The starting design is a helical minibinder of 89 residues, modelled against phosphoenolpyruvate--glycerone phosphotransferase from the Terrabacteria group.

Target sequence: MTQQQDSRRVGIVLVSHSRQVADGVAAMAAGLAGVADAPVAGAGGLPDGSLGTSEERITEAARRVDSGAGVALLADLGSAVLTVKTLLAEGDVLPEPTRLVDAPLVEGAVAAVVTSVGGGDLDAVAAAAEEAYTYRKV

Starting design: MTDREKALANVLRLARQLAAEYERAPSEAAFQAFLFAYRILERVVRIARRELTEGQPEEQRFVARIARELEELRELVERFQAEEDARNQ

The binder's first helix lies by target L32, V35, V114 and G118, with a salt bridge from binder D3 to target R9. Its second helix runs from the target's C-terminal tail, across the helical surface around A111 and V114, to the loop at G119 and G120. Along the way, binder R39 and R43 form salt bridges with target E131.

All structures and binding outcomes here are computational estimates, and none has been measured. Each variant mutates the running best, initially the starting design, and is compared with it.

## Variant 1: F36D

Binder F36, in helix 2, rests against target E107, V110 and Y135. What happens with aspartate here?

Prediction: Binding is expected to be far weaker, and no reliable pose emerges. The mutation removes a large nonpolar surface and probably places a negative charge near target E107.

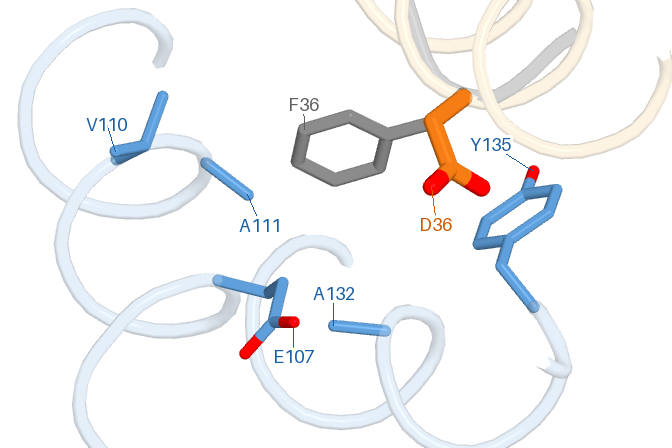
F36D laid onto the earlier pose, with the old side chain gray, the new one orange, and target residues including E107, V110 and Y135 blue. These views use one predicted model apiece and draw its polar contacts as dashes; the description keeps to bonds found in a majority of the models.

## Variant 2: A7Y

Binder A7, in helix 1, only grazes target A33, V114 and V117. How does tyrosine compare?

Prediction: The variant underperforms severely in silico, leaving its placement uncertain. The space between these target residues is probably too tight for a ring.

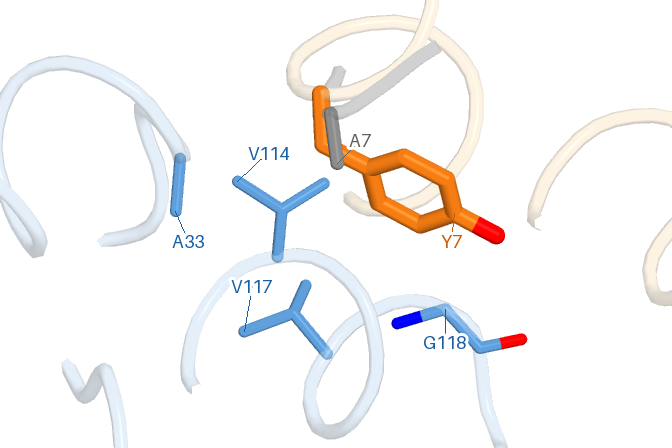
A7Y beside target A33, V114, V117 and G118.

## Variant 3: K6E

Binder K6, in helix 1, brushes target A33, G34 and V35. What does reversing its charge do?

Prediction: The score is essentially unchanged. E6 lies against target G34, and with no salt bridge made or broken, charge seems to matter little here.

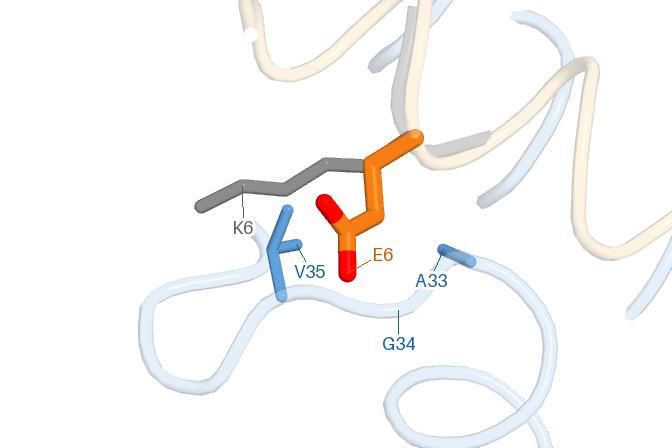
K6E near target A33, G34 and V35.

## Variant 4: L35Q

Binder L35, in helix 2, leans on target Y135. How does polar glutamine fare?

Prediction: The two designs are about level in silico. Q35 keeps the contact, and binder Q32 gains a hydrogen bond to the target R136 backbone. Glutamine's methylene groups may stand in for leucine against the ring.

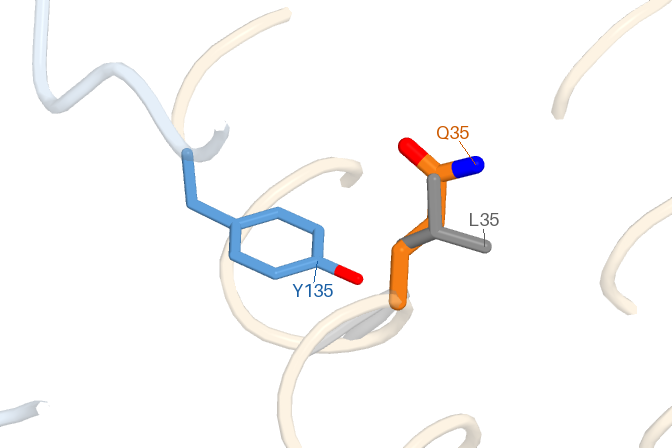
L35Q next to target Y135.

## Variant 5: N10M

Binder N10, in helix 1, hydrogen-bonds to the backbone of target L32. What follows from a change to methionine?

Prediction: The mutation is expected to hurt. M10 merely skims target G31, L32 and G34, apparently giving up the hydrogen bond for little packing in return.

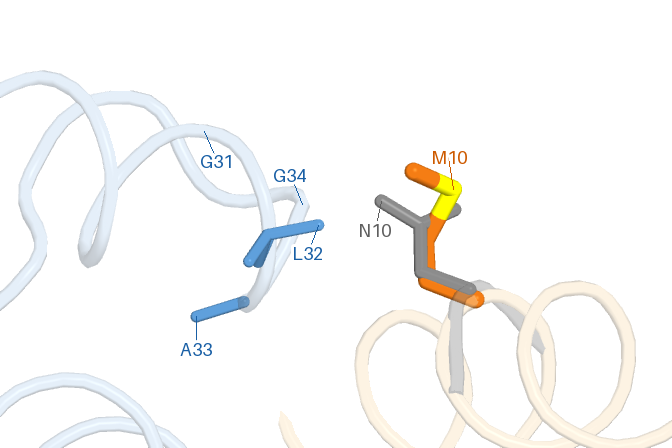
N10M alongside target G31, L32, A33 and G34.

## Variant 6: I40P

Binder I40, in helix 2, sits against target A111 and V114. What is the effect of proline?

Prediction: Predicted binding is much weaker, with no dependable pose. Proline lacks the backbone NH that a helix needs, so it probably distorts helix 2 as well as shrinking the nonpolar contact.

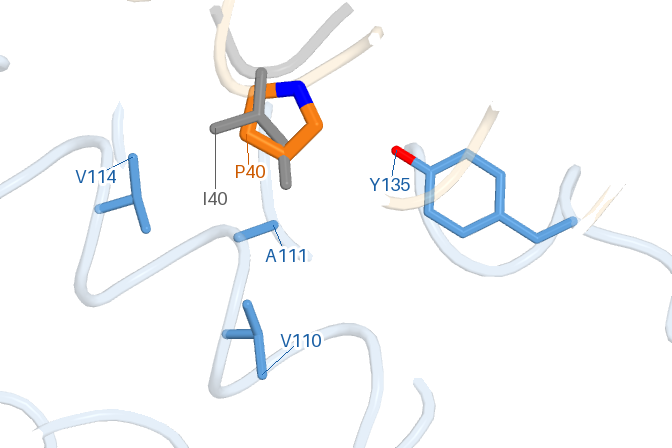
I40P facing target V110, A111, V114 and Y135.

## Variant 7: A7S

Binder A7 lies just within reach of target A33, V114 and V117. What about serine?

Prediction: Predicted binding hardly moves. S7 touches target A33, and binder D3 no longer sits close to the like-charged target D37. Serine is nearly alanine's size, which likely explains why it is tolerated.

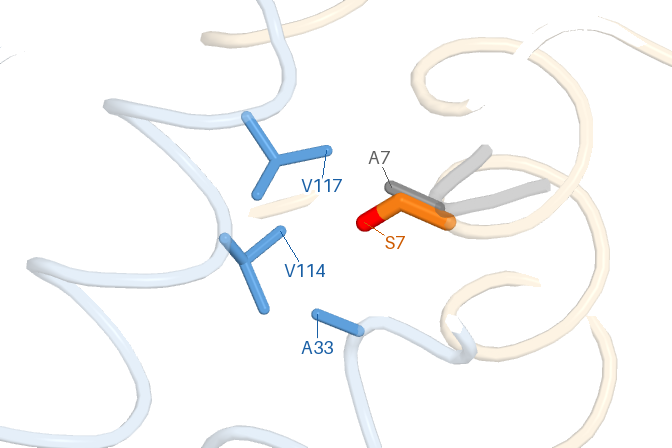
A7S with target A33, V114 and V117.

## Variant 8: I40F

Binder I40 meets target A111 and V114 with a branched aliphatic side chain. How does aromatic phenylalanine do?

Prediction: It is far inferior by the score, and the complex cannot be placed with confidence. Both residues are hydrophobic, so the likely problem is fitting a bulky, flat ring against the target helix.

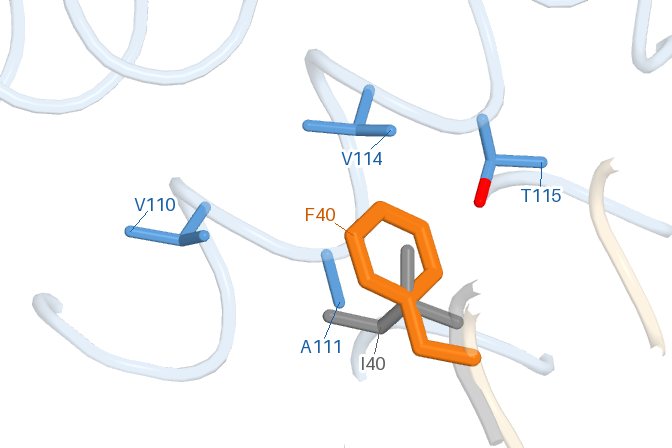
I40F laid onto the earlier pose, by target V110, A111, V114 and T115.

## Variant 9: A29V

Binder A29, in helix 2, contacts K137 in the target's tail. What does valine change?

Prediction: The variant performs about equally in silico. V29 reaches target V138 as well as K137, but extra contact at this edge seems to be worth little.

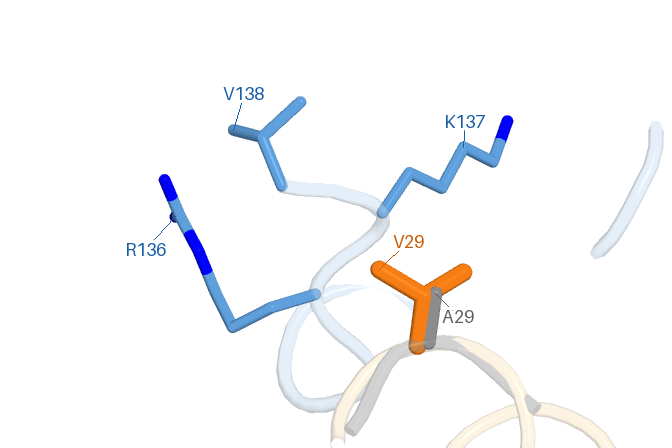
A29V near target R136, K137 and V138.

## Variant 10: A29F

Binder A29 offers target K137 just a methyl group. What if it becomes phenylalanine?

Prediction: Phenylalanine is expected to hurt. F29 still contacts only target K137, so the contacts give no clear cause. The ring may be awkward to accommodate where alanine and valine both fit.

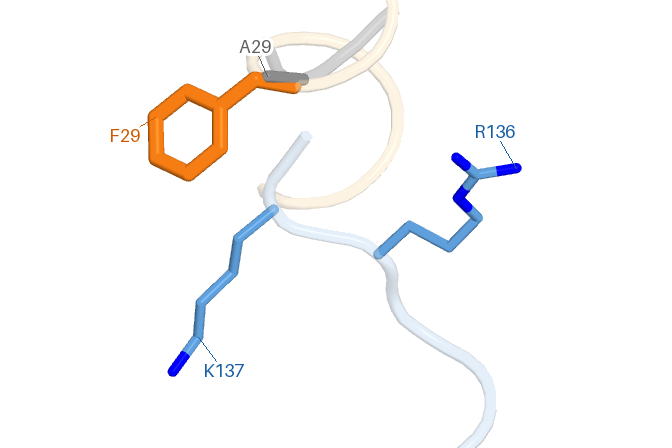
A29F beside target R136 and K137.

## Variant 11: I47Y

Binder I47, in helix 2, nestles against target G119 and G120. How does tyrosine perform?

Prediction: Predicted binding is weaker. Y47 touches target T115, G120 and A124 but leaves G119, while binder R43 loses contact with T115. Isoleucine may simply match the glycine loop's shape better.

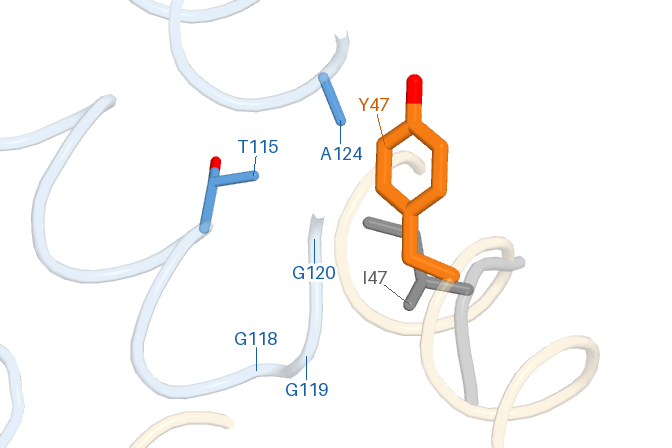
I47Y among target T115, G119, G120 and A124.

## Variant 12: A7F

Binder A7 makes faint contact with target A33, V114 and V117. What happens with phenylalanine, which lacks tyrosine's hydroxyl?

Prediction: This variant also underperforms heavily in silico and has no trustworthy pose. With serine tolerated and both rings disfavored, size appears to be the constraint.

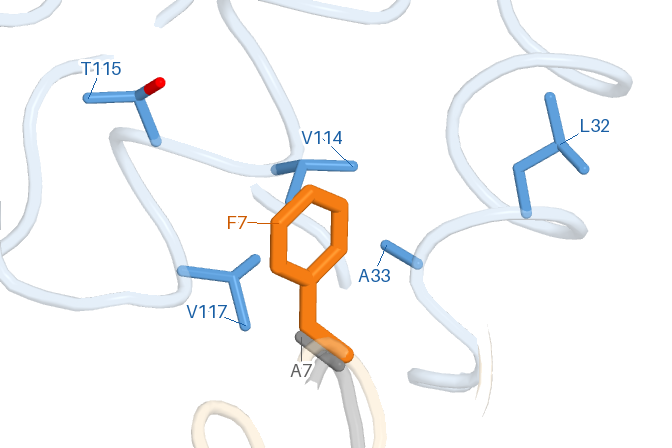
A7F laid onto the earlier pose, near target A33, V114 and V117.

## Variant 13: R4L

Binder R4, in helix 1, lies on target G118 and hydrogen-bonds to its backbone. How does leucine compare?

Prediction: Leucine is inferior by the score. L4 keeps the packing but not the hydrogen bond, and binder R43 loses contact with target T115. The carbonyl at this target helix end probably favors a hydrogen-bond donor.

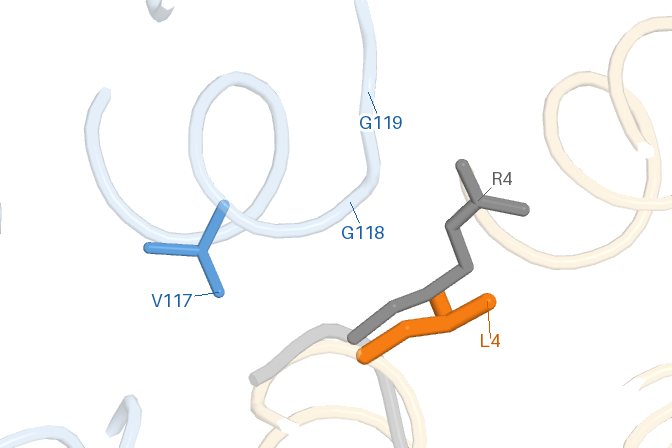
R4L by target V117, G118 and G119.

## Variant 14: Q32I

Binder Q32, in helix 2, lightly touches target T134, Y135 and R136. What does isoleucine do here?

Prediction: The variant underperforms in silico, even though I32 packs against target Y135 and R136. A purely nonpolar side chain may be a poor partner for the tail's exposed backbone.

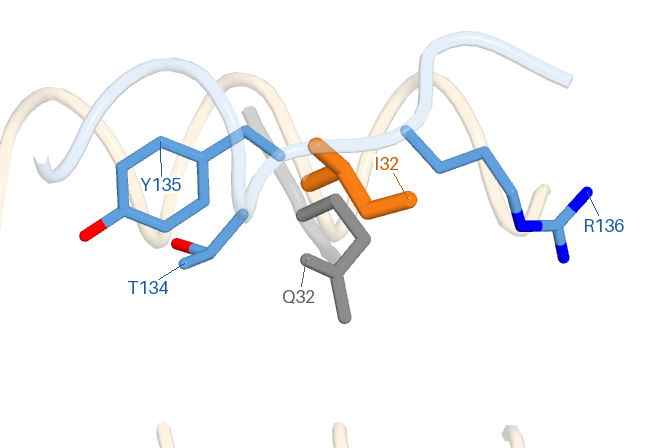
Q32I alongside target T134, Y135 and R136.

## Variant 15: L14R

Binder L14, in helix 1, has only glancing contact with target L32. What is the effect of arginine?

Prediction: The mutation is expected to help, and this variant becomes the running best. R14 has no persistent target contact, so the contacts do not explain the gain. A charged residue may suit a solvent-exposed spot, or be drawn from a distance to the acidic target.

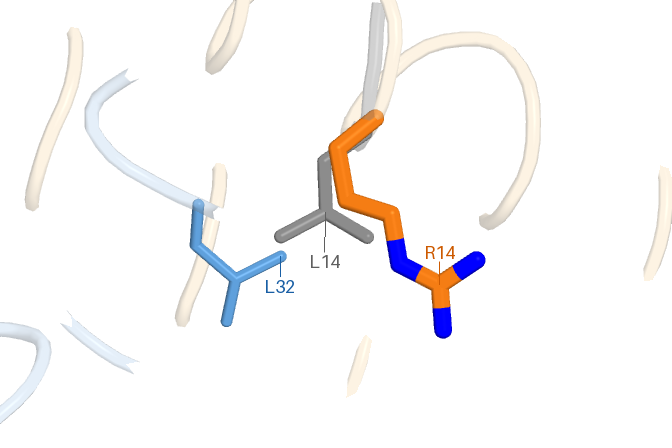
L14R near target L32.

## Variant 16: Q32H

In the running best, which carries L14R, binder Q32 rests on target R136. How does histidine fare?

Prediction: Predicted binding is stronger, so Q32H is carried forward. H32 packs against target Y135 and R136 and hydrogen-bonds to the R136 backbone. Doing both may be its advantage over isoleucine, which only packs.

Other contacts shift too. Binder N10 gains a hydrogen bond to the target A33 backbone, binder F36 reaches target A132, and binder R39 packs on target E131 instead of Y135. Binder R43 leaves target T115, so that loss alone is unlikely to explain the I47Y and R4L results.

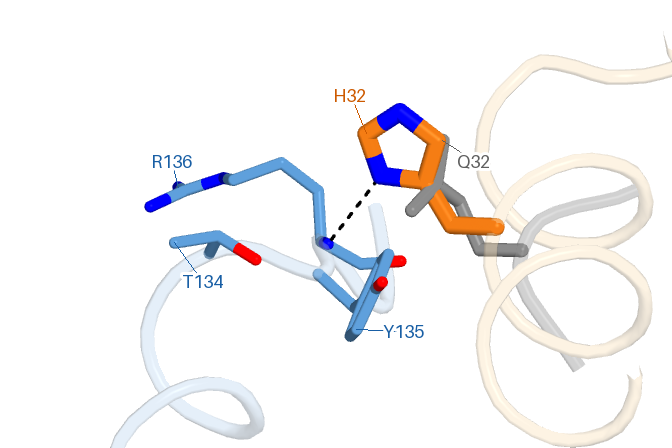
Q32H with target T134, Y135 and R136.

## Variant 17: E51Q

Binder E51, in helix 2, scarcely reaches target G119. What happens when its acid becomes an amide?

Prediction: The variant is superior by the score and becomes the running best. Q51 lies against target G119 and hydrogen-bonds to its backbone. The likely reason is that glutamine can donate to a carbonyl, which charged glutamate cannot.

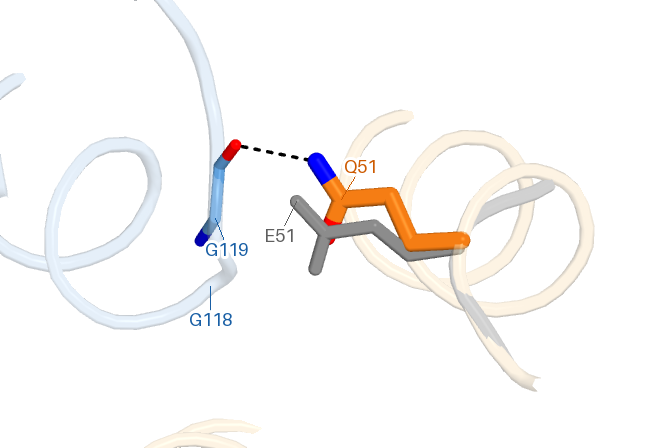
E51Q beside target G118 and G119.

## The final design

The overall best carries L14R, Q32H and E51Q. Its interface is confidently modelled, and its predicted binding is far stronger than the starting design's.

Final sequence: MTDREKALANVLRRARQLAAEYERAPSEAAFHAFLFAYRILERVVRIARRQLTEGQPEEQRFVARIARELEELRELVERFQAEEDARNQ

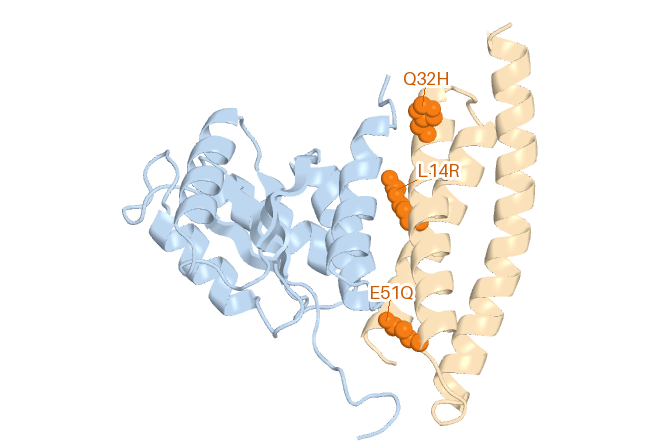
The final complex, with the target pale blue, the binder pale orange and the side chains that differ from the start as orange spheres.

## What this target wants

The predictions favor a closely fitted nonpolar center: binder F36 against target E107, A111, A132 and Y135, binder I40 against target A111 and V114, and binder I47 on the glycine loop. Binder V11 and V44 on target V114, and the salt bridges to target R9 and E131, are also present in the final model, though no variant tests them.

Around this center, the predictions favor polar side chains that hydrogen-bond to target backbone: binder R4 to G118, N10 to the L32–A33 segment, H32 to R136 and Q51 to G119. Binder position 7 should stay small, and arginine is preferred to leucine at 14. Positions 6 and 35 tolerate glutamate and glutamine respectively, and 29 accepts alanine or valine.

The changes to avoid, by these predictions, are aromatic rings at binder positions 7, 29, 40 and 47, proline at 40, aspartate at 36, and nonpolar replacements at 4, 10 and 32.